# Minibinder swaps against a Flavobacteriales lipocalin-like protein

The target is a lipocalin-like domain-containing protein from Flavobacteriales, possibly one domain of a longer chain.

Target sequence: MFKVFCLASFLAVSSLINAQKITKENVTGFWKLKEAGFYEGKEKVIKEFDNCRLMRNYAIREDGFAVYNYTEGSVGNCSPSEPRLSFWRIVENRIQFYVDDQNILEEVVVIMNKDNTITFSSYIPERKKVDGDAFAEKIANTVHYDILEKQ

Starting minibinder, 93 residues: MRATMRRFRRDGRPMIRIDFTFPPDEDPGFLAWLQHQVAKTLDVEAGDGTSAELQRLPGRVVLVVDLPARFAELAEELVQAVRTLVDAHRASQ

This is the structural model for those sequences.
């Protein structure tokens, strides 16, 4: 009885590990922002974005280049910023968007979702206690996320 | 780390720019993390018109932060918070 339970647990763990594995093949594509927010502890706080902000996107290309298109403003006054151009690479469960080893532009934890979406989350390698500065502590420890849909 | 703040106009809108200047050998992983967390925090706290970008210039790296001038108090809090984070990071090295 116990050995059967252990075998089932190993199979379940293997399935979860495979479902979360990222590869160059599954991260390439044109990814449009669908949802953004942050976590307060275990609670997800969804930020209401208008259609202007939802035009933000990543073009993650097989040739090793990435283009991030940022928009700001509101519907009717939506302004694109200059696109961010970079290389990209996978490091464990993260993507680094970079120019060179001394110039990393963004690094995010990546989760491949089952619904043709990808999640980018804040990479927080270690939690910091920042004495006497609540805003610094908030900046350091808040996990922000973007859910993007493949187009 | 040195922080300077100036006002300017973008498309008729009053804005604040904060330049956080670092030596060229500051930990690039820390700076990328700082840029990301600052950009995301400002998007939550101030919203439209905010940005945070790293620029590598001769002899320095600059985290350039833009936000609407109506958020001047937030800008001052951010300067202090970034100084706190930088000091904490350097102390852990």
């Amino acid at each position: 009885m116990f050995k059967v339970f252990c075998l089932a647990s190993f199979l379940a763990v293997s399935s979860l590990i495979n479902a979360q594995k990222i590869t160059k093949e599954n991260v390439t594509g044109f990814w449009k922002l669908k949802e953004a927010g942050f976590y307060e502890g275990k609670e997800k706080v969804i930020k209401e974005f208008d259609n202007c902000r939802l035009m933000r996107n990543y073009a993650i290309r097989e040739d090793g280049f990435a283009v991030y298109n940022y928009t700001e403003g509101s519907v009717g006054n939506c302004s694109p910023s200059e696109p961010r151009l970079s290389f990209w690479r996978i490091v464990e469960n993260r993507i680094q968007f970079y120019v060179d080893d001394q110039n990393i532009l963004e690094e995010v934890v990546v989760i491949m979702n089952k619904d043709n979406t990808i999640t980018f989350s804040s990479y927080i390698p270690e939690r910091k206690k920042v004495d006497g500065d609540a805003f610094a502590e908030k900046i350091a420890n808040t996990v922000h996320y973007d859910i993007l849909e493949k187009q | 780390m040195r922080a300077t703040m100036r006002r300017f106009r973008r498309d008729g809108r009053p804005m604040i720019r904060i330049d956080f200047t670092f030596p060229p050998d500051e930990d690039p992983g820390f700076l990328a993390w700082l840029q990301h967390q600052v950009a995301k925090t400002l998007d939550v706290e101030a919203g439209d018109g905010t940005s945070a970008e790293l620029q590598r210039l001769p002899g320095r790296v600059v985290l350039v932060v833009d936000l609407p001038a109506r958020f001047a108090e937030l800008a001052e809090e951010l300067v202090q918070a970034v100084r706190t984070l930088v000091d904490a990071h350097r102390a852990s090295q």

The site combines a target helix carrying Phe135, Ala136 and Ile139 with nearby strands and loops. The binder's second helix lies against that hydrophobic patch, while its first helix also reaches target Ser122, His144 and Asp146.

Every structure and binding outcome here comes from computation, not experiment. Each mutant carries swaps made in the template, meaning the best binder so far.

## 1. Gln35 to Ala, Glu77 to Ile, Ala81 to Thr

My guess is that these swaps leave predicted binding about unchanged. Binder Ile77 and Thr81 keep their predecessors' contacts with target Phe135, and Thr81 still meets target Ala136. Binder Ala35 gives up a marginal touch on target Leu105, and binder Leu78 leaves Phe135, without evident net cost. The template stays.

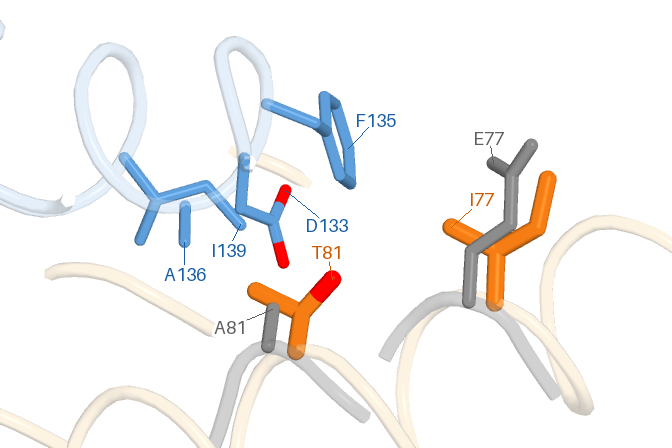
Ala81 to Thr and Glu77 to Ile near target Phe135 and Ala136, with old side chains gray, new ones orange and target residues blue. These views use one predicted model apiece and draw its polar contacts as dashes; the discussion ignores those that don't recur across predictions.

## 2. Ser92 to Gln

This mutant should bind about as well as the template, by prediction. At the end of the second helix, either side chain only grazes target Lys128, so the extra length seems to add nothing. Binder Asp43 loses its backbone hydrogen bond to target Lys47, and the swap is not kept.

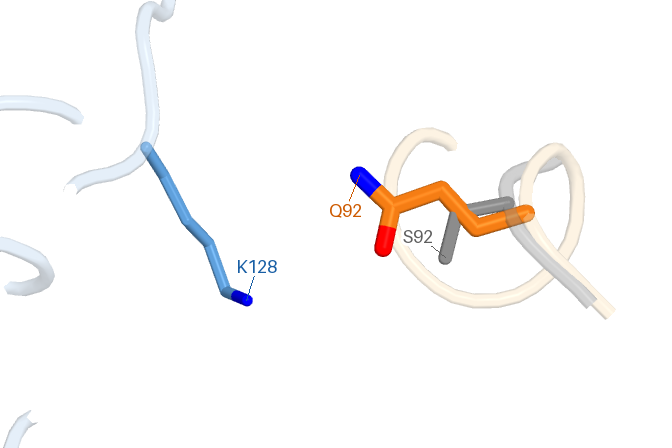
Ser92 to Gln beside target Lys128.

## 3. His36 to Arg, Glu45 to Phe, Ala81 to Asp

Here's my read on this trio: probably a large loss in predicted affinity. In the template, binder His36 hydrogen-bonds to target Ser122, binder Glu45 pairs with target Lys138, and binder Ala81 sits against the hydrophobic patch. The mutant cannot be placed reliably, so its contacts are unknown. Burying aspartate and removing a salt bridge are plausible costs, but no swap is isolated, and all are dropped.

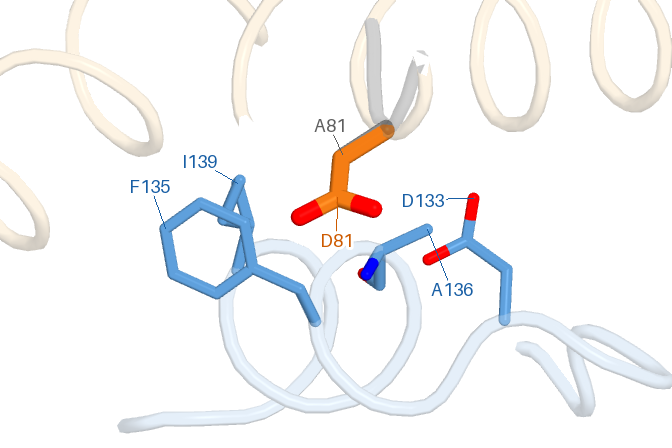
Ala81 to Asp, laid onto the earlier design's pose, near target Phe135, Ala136 and Ile139.

## 4. Ala81 to Ile

In the modelled complex, this swap reduces affinity. Isoleucine keeps alanine's contacts with target Phe135 and Ala136 and adds Ile139. However, binder Thr41 and Leu78 come off Phe135, and binder Glu45 loses its salt bridge to target Lys138. I infer that a space able to take threonine is wedged open by the larger isoleucine. Alanine stays.

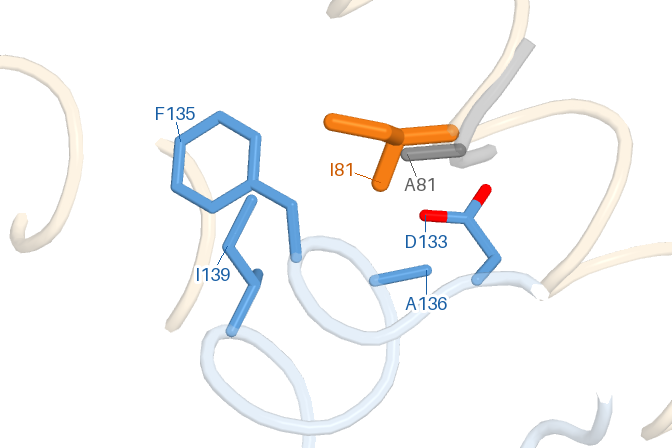
Ala81 to Ile with target Phe135, Ala136 and Ile139.

## 5. Gln37 to Leu, Val44 to Gln, Thr84 to Phe

Assessed for binding to the target, this mutant is predicted to hold less strongly than the template. Binder Leu37 still touches target Ile139 but cannot make glutamine's hydrogen bonds. Binder Gln44 adds target His144 to the existing Phe38 contact. Binder Phe84 spreads over the target loop from Val130 to Asp133 but forfeits threonine's hydrogen bond to Asp133. Wider contact may not repay the lost polar bonds, though the blame cannot be divided. The template stands.

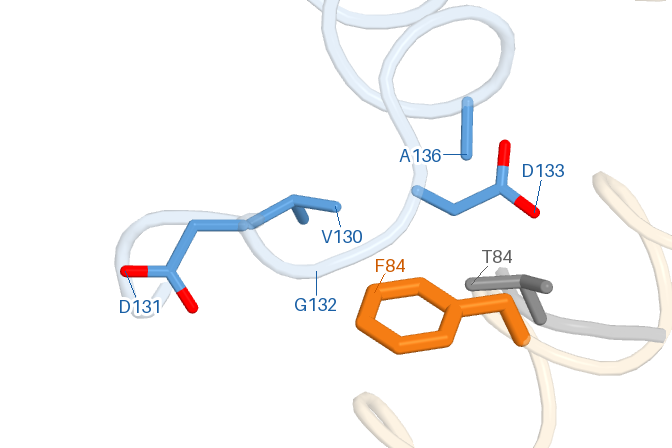
Thr84 to Phe beside target Val130, Gly132, Asp133 and Ala136.

## 6. Arg56 to Tyr, Ala81 to Arg, Leu85 to Arg

Following these swaps, the binder is predicted to bind far more weakly. It docks differently, with binder Tyr56 meeting target Ile139, Ala140 and His144, whereas the old arginine held target Gln102. Binder positions 81 and 85 lose steady contact altogether. Long, charged side chains probably cannot fit against the hydrophobic patch. Nothing is carried forward.

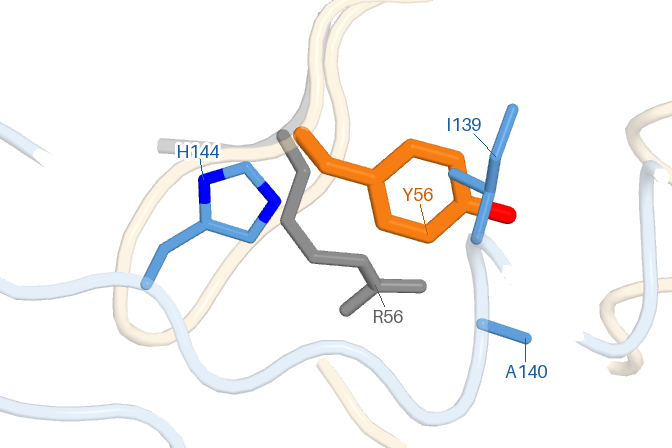
Arg56 to Tyr near target Ile139, Ala140 and His144, with the old binder laid onto the new pose.

## 7. Gln37 to Val, Gly47 to Ala, Leu74 to Met

My guess is that this set makes little difference to predicted binding. Binder Val37 keeps contact with target Ile139 while losing glutamine's hydrogen bonds. Binder Ala47 gains a backbone hydrogen bond to target Arg53, and binder Met74 covers target Phe135 as leucine did. Glutamine's bonds therefore seem dispensable or offset here, so their loss alone may not explain mutant 5. The template is unchanged.

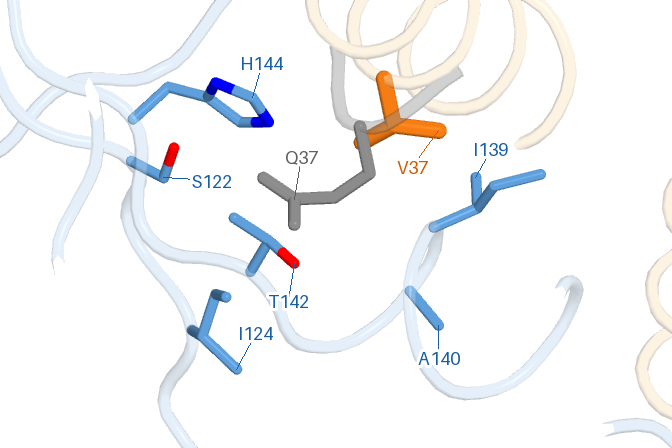
Gln37 to Val among target Ser122, Ile139 and Thr142.

## 8. Thr50 to Met, Gln80 to Trp, Ala81 to Ile

This mutant is expected to bind less tightly than the template. Binder Met50 retains the backbone hydrogen bond to target Tyr70, and binder Trp80, like glutamine, only brushes target Asp133. As in mutant 4, binder Thr41 leaves target Phe135 and binder Glu45 parts from target Lys138, making the shared isoleucine the likely cause. The swaps are discarded.

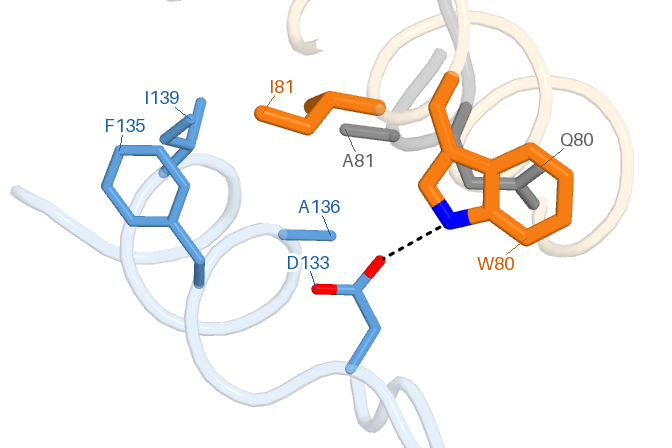
Ala81 to Ile and Gln80 to Trp near target Asp133, Phe135 and Ile139.

## 9. Pro24 to Ala, Gln80 to Arg, Ala88 to Leu

My read on these swaps: probably a gain in predicted affinity. Binder Leu88 reaches target Val130, where alanine had no lasting contact. Binder position 24 remains off the interface, and position 80 still only skims target Asp133. Extended hydrophobic packing along the second helix is the likeliest explanation, although Leu88 is not tested alone. All three swaps enter the template.

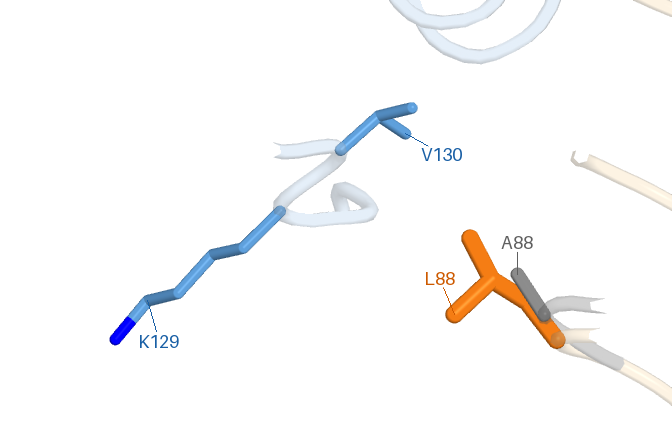
Ala88 to Leu beside target Lys129 and Val130.

## 10. Gln37 to Lys, Asp43 to Arg, Arg56 to Ile

For the computed complex, this combination sharply reduces affinity. Binder Asp43 had salt bridges to target Lys47 and Arg53; arginine instead rests on target Phe49, close to the like charge of the target's own Arg56. Binder Lys37 loses glutamine's hydrogen bonds, and binder Ile56 lets go of target Gln102. Reversing a charge beside a basic patch plausibly contributes. None is kept.

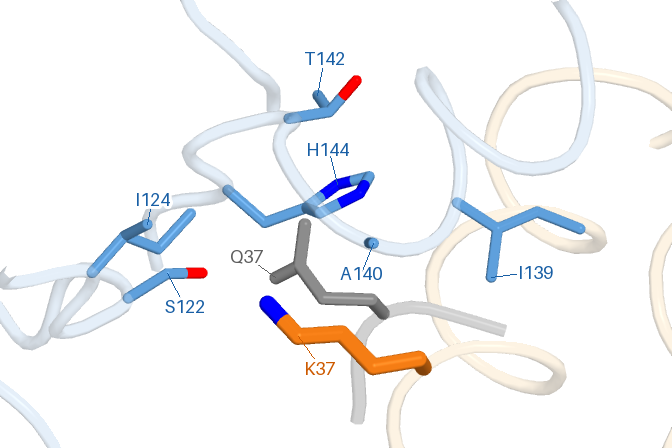
Gln37 to Lys among target Ser122, Ile139 and Thr142.

## 11. Ala32 to Met, Asp43 to Tyr, Thr84 to Tyr

Judged on predicted binding, this mutant falls far below the template. Binder Met32 shifts contact from target Ile104 to Leu105. Binder Tyr43 lies against target Lys47, Phe49 and Arg53 without aspartate's salt bridges, and binder Tyr84 trades the hydrogen bond to target Asp133 for one to the Gly132 backbone. Binder His36 also loses target Ser122. The added bulk may disrupt several polar pairings together, and the template stays.

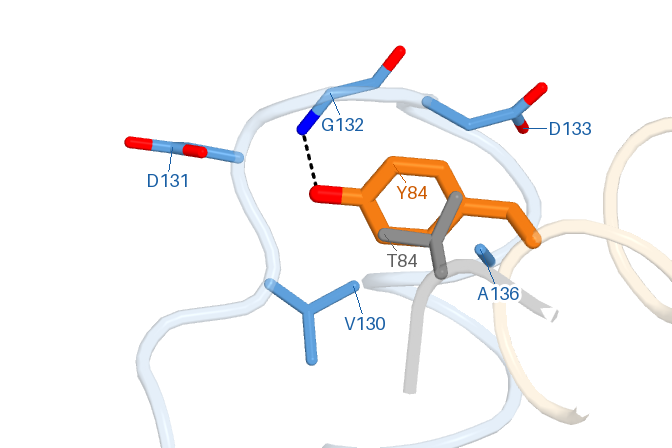
Thr84 to Tyr with target Val130, Gly132 and Asp133.

## 12. Leu85 to Tyr

After this swap, modelled binding is much weaker. Tyrosine keeps leucine's contacts with target Ala136 and Ile139 and even hydrogen-bonds to the backbone of target Ala136 and Ala140. Yet binder Leu78 and Ala81 lose target Phe135, and binder Gln37 no longer rests against Ile139. The larger ring probably props the helices apart, gaining local contacts at its neighbors' expense. Leucine stays.

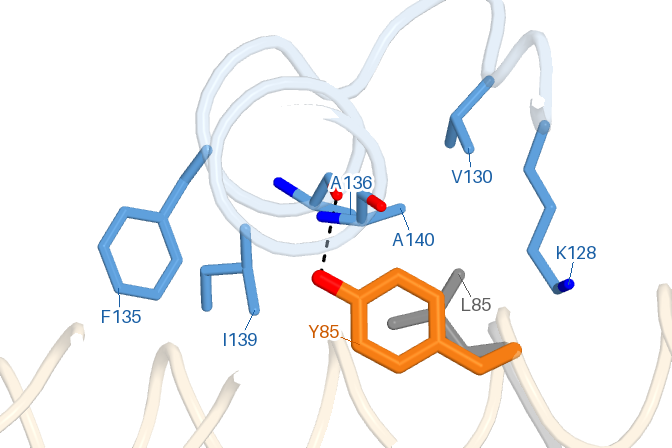
Leu85 to Tyr near target Phe135, Ala136, Ile139 and Ala140.

## 13. Gln35 to Arg

My guess is that this swap strengthens predicted binding. From the first helix, glutamine scarcely reached target Leu105; arginine hydrogen-bonds to its backbone and forms a salt bridge with target Glu106. Binder His36 also gains a hydrogen bond to Glu106. The new charge sits near target Arg84, but binder Glu53 now pairs with that residue, perhaps easing the repulsion. Arg35 joins the template.

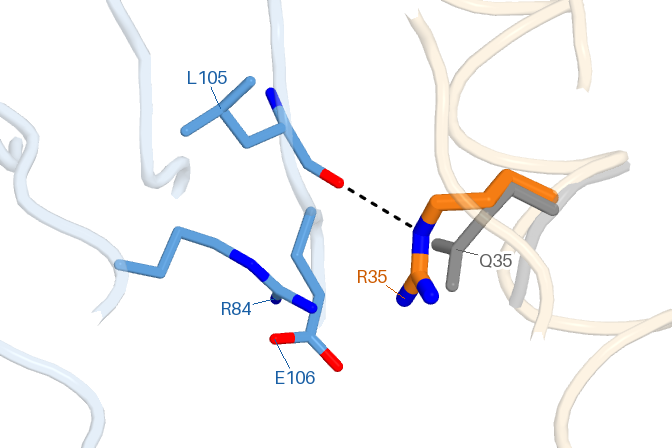
Gln35 to Arg with target Arg84, Leu105 and Glu106.

## 14. Phe30 to Tyr, Trp33 to Phe, Lys40 to Arg

By prediction, this mutant should bind more tightly than the template. Binder Phe33 gives up tryptophan's hydrogen bond to the target Tyr123 backbone but nestles against target Ile124 and Pro125 as well as Ala140. Binder Arg40 keeps lysine's contacts with target His144 and Asp146, adding a hydrogen bond to the Tyr145 backbone. Either could help, while binder position 30 makes no stable contact before or after. All three swaps are carried forward.

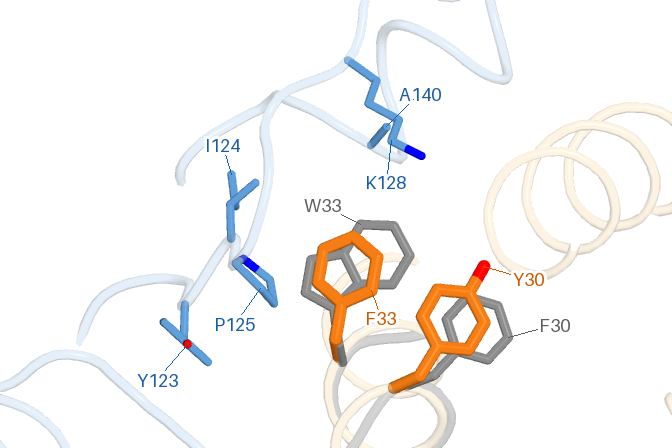
Trp33 to Phe and Phe30 to Tyr, shown with target Tyr123, Ile124, Pro125 and Ala140.

## 15. Arg40 to His, Arg56 to Asn, Leu88 to Phe

Here's my read on this set: probably no real difference in predicted affinity. Binder His40 still touches target His144 but loses arginine's salt bridge and hydrogen bond. Binder position 56 moves from target Gln102 to Asn103, and position 88 from target Val130 to Lys128. The contacts do not clearly explain why these losses are tolerated. The template stands.

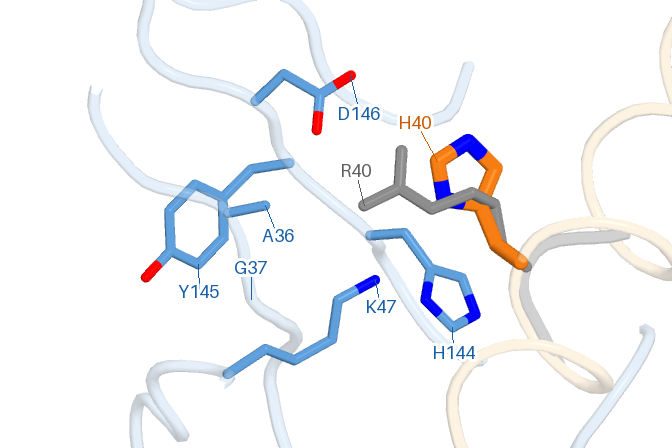
Arg40 to His near target His144, Tyr145 and Asp146.

## The resulting design

Mutant 14 is the best overall, with predicted binding far better than the start and a confidently modelled interface. It carries Pro24 to Ala, Phe30 to Tyr, Trp33 to Phe, Gln35 to Arg, Lys40 to Arg, Gln80 to Arg and Ala88 to Leu.

Final sequence: MRATMRRFRRDGRPMIRIDFTFPADEDPGYLAFLRHQVARTLDVEAGDGTSAELQRLPGRVVLVVDLPARFAELAEELVRAVRTLVDLHRASQ

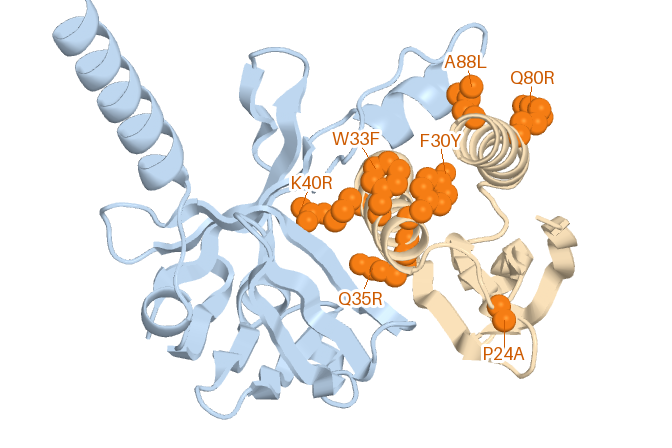
The whole final complex, with the target pale blue, the binder pale orange and side chains that differ from the start as orange spheres.

## What this target wants

The predictions favor a close hydrophobic fit around target Phe135, Ala136 and Ile139, supplied by binder Thr41, Leu74, Leu78, a small residue at 81 and leucine at 85. Binder Leu88 and Phe33 extend that packing, though each arrives alongside other swaps.

Around this core, they favor complementary polar groups. Binder Arg35 facing target Glu106 is the one gain isolated by a single swap. The favored design also keeps binder Asp43 by target Lys47 and Arg53, binder Glu45 by target Lys138, binder His36 by target Ser122, and binder Thr84 by target Asp133. Binder positions 37, 40, 56 and 88 tolerate some variation in combination.

The predictions argue most directly against isoleucine at binder position 81 and tyrosine at 85, both of which add contacts of their own while their neighbors lose theirs. On the less certain evidence of combined swaps, they also disfavor charges at those positions, aromatic rings at 84 and loss of the acid at 43.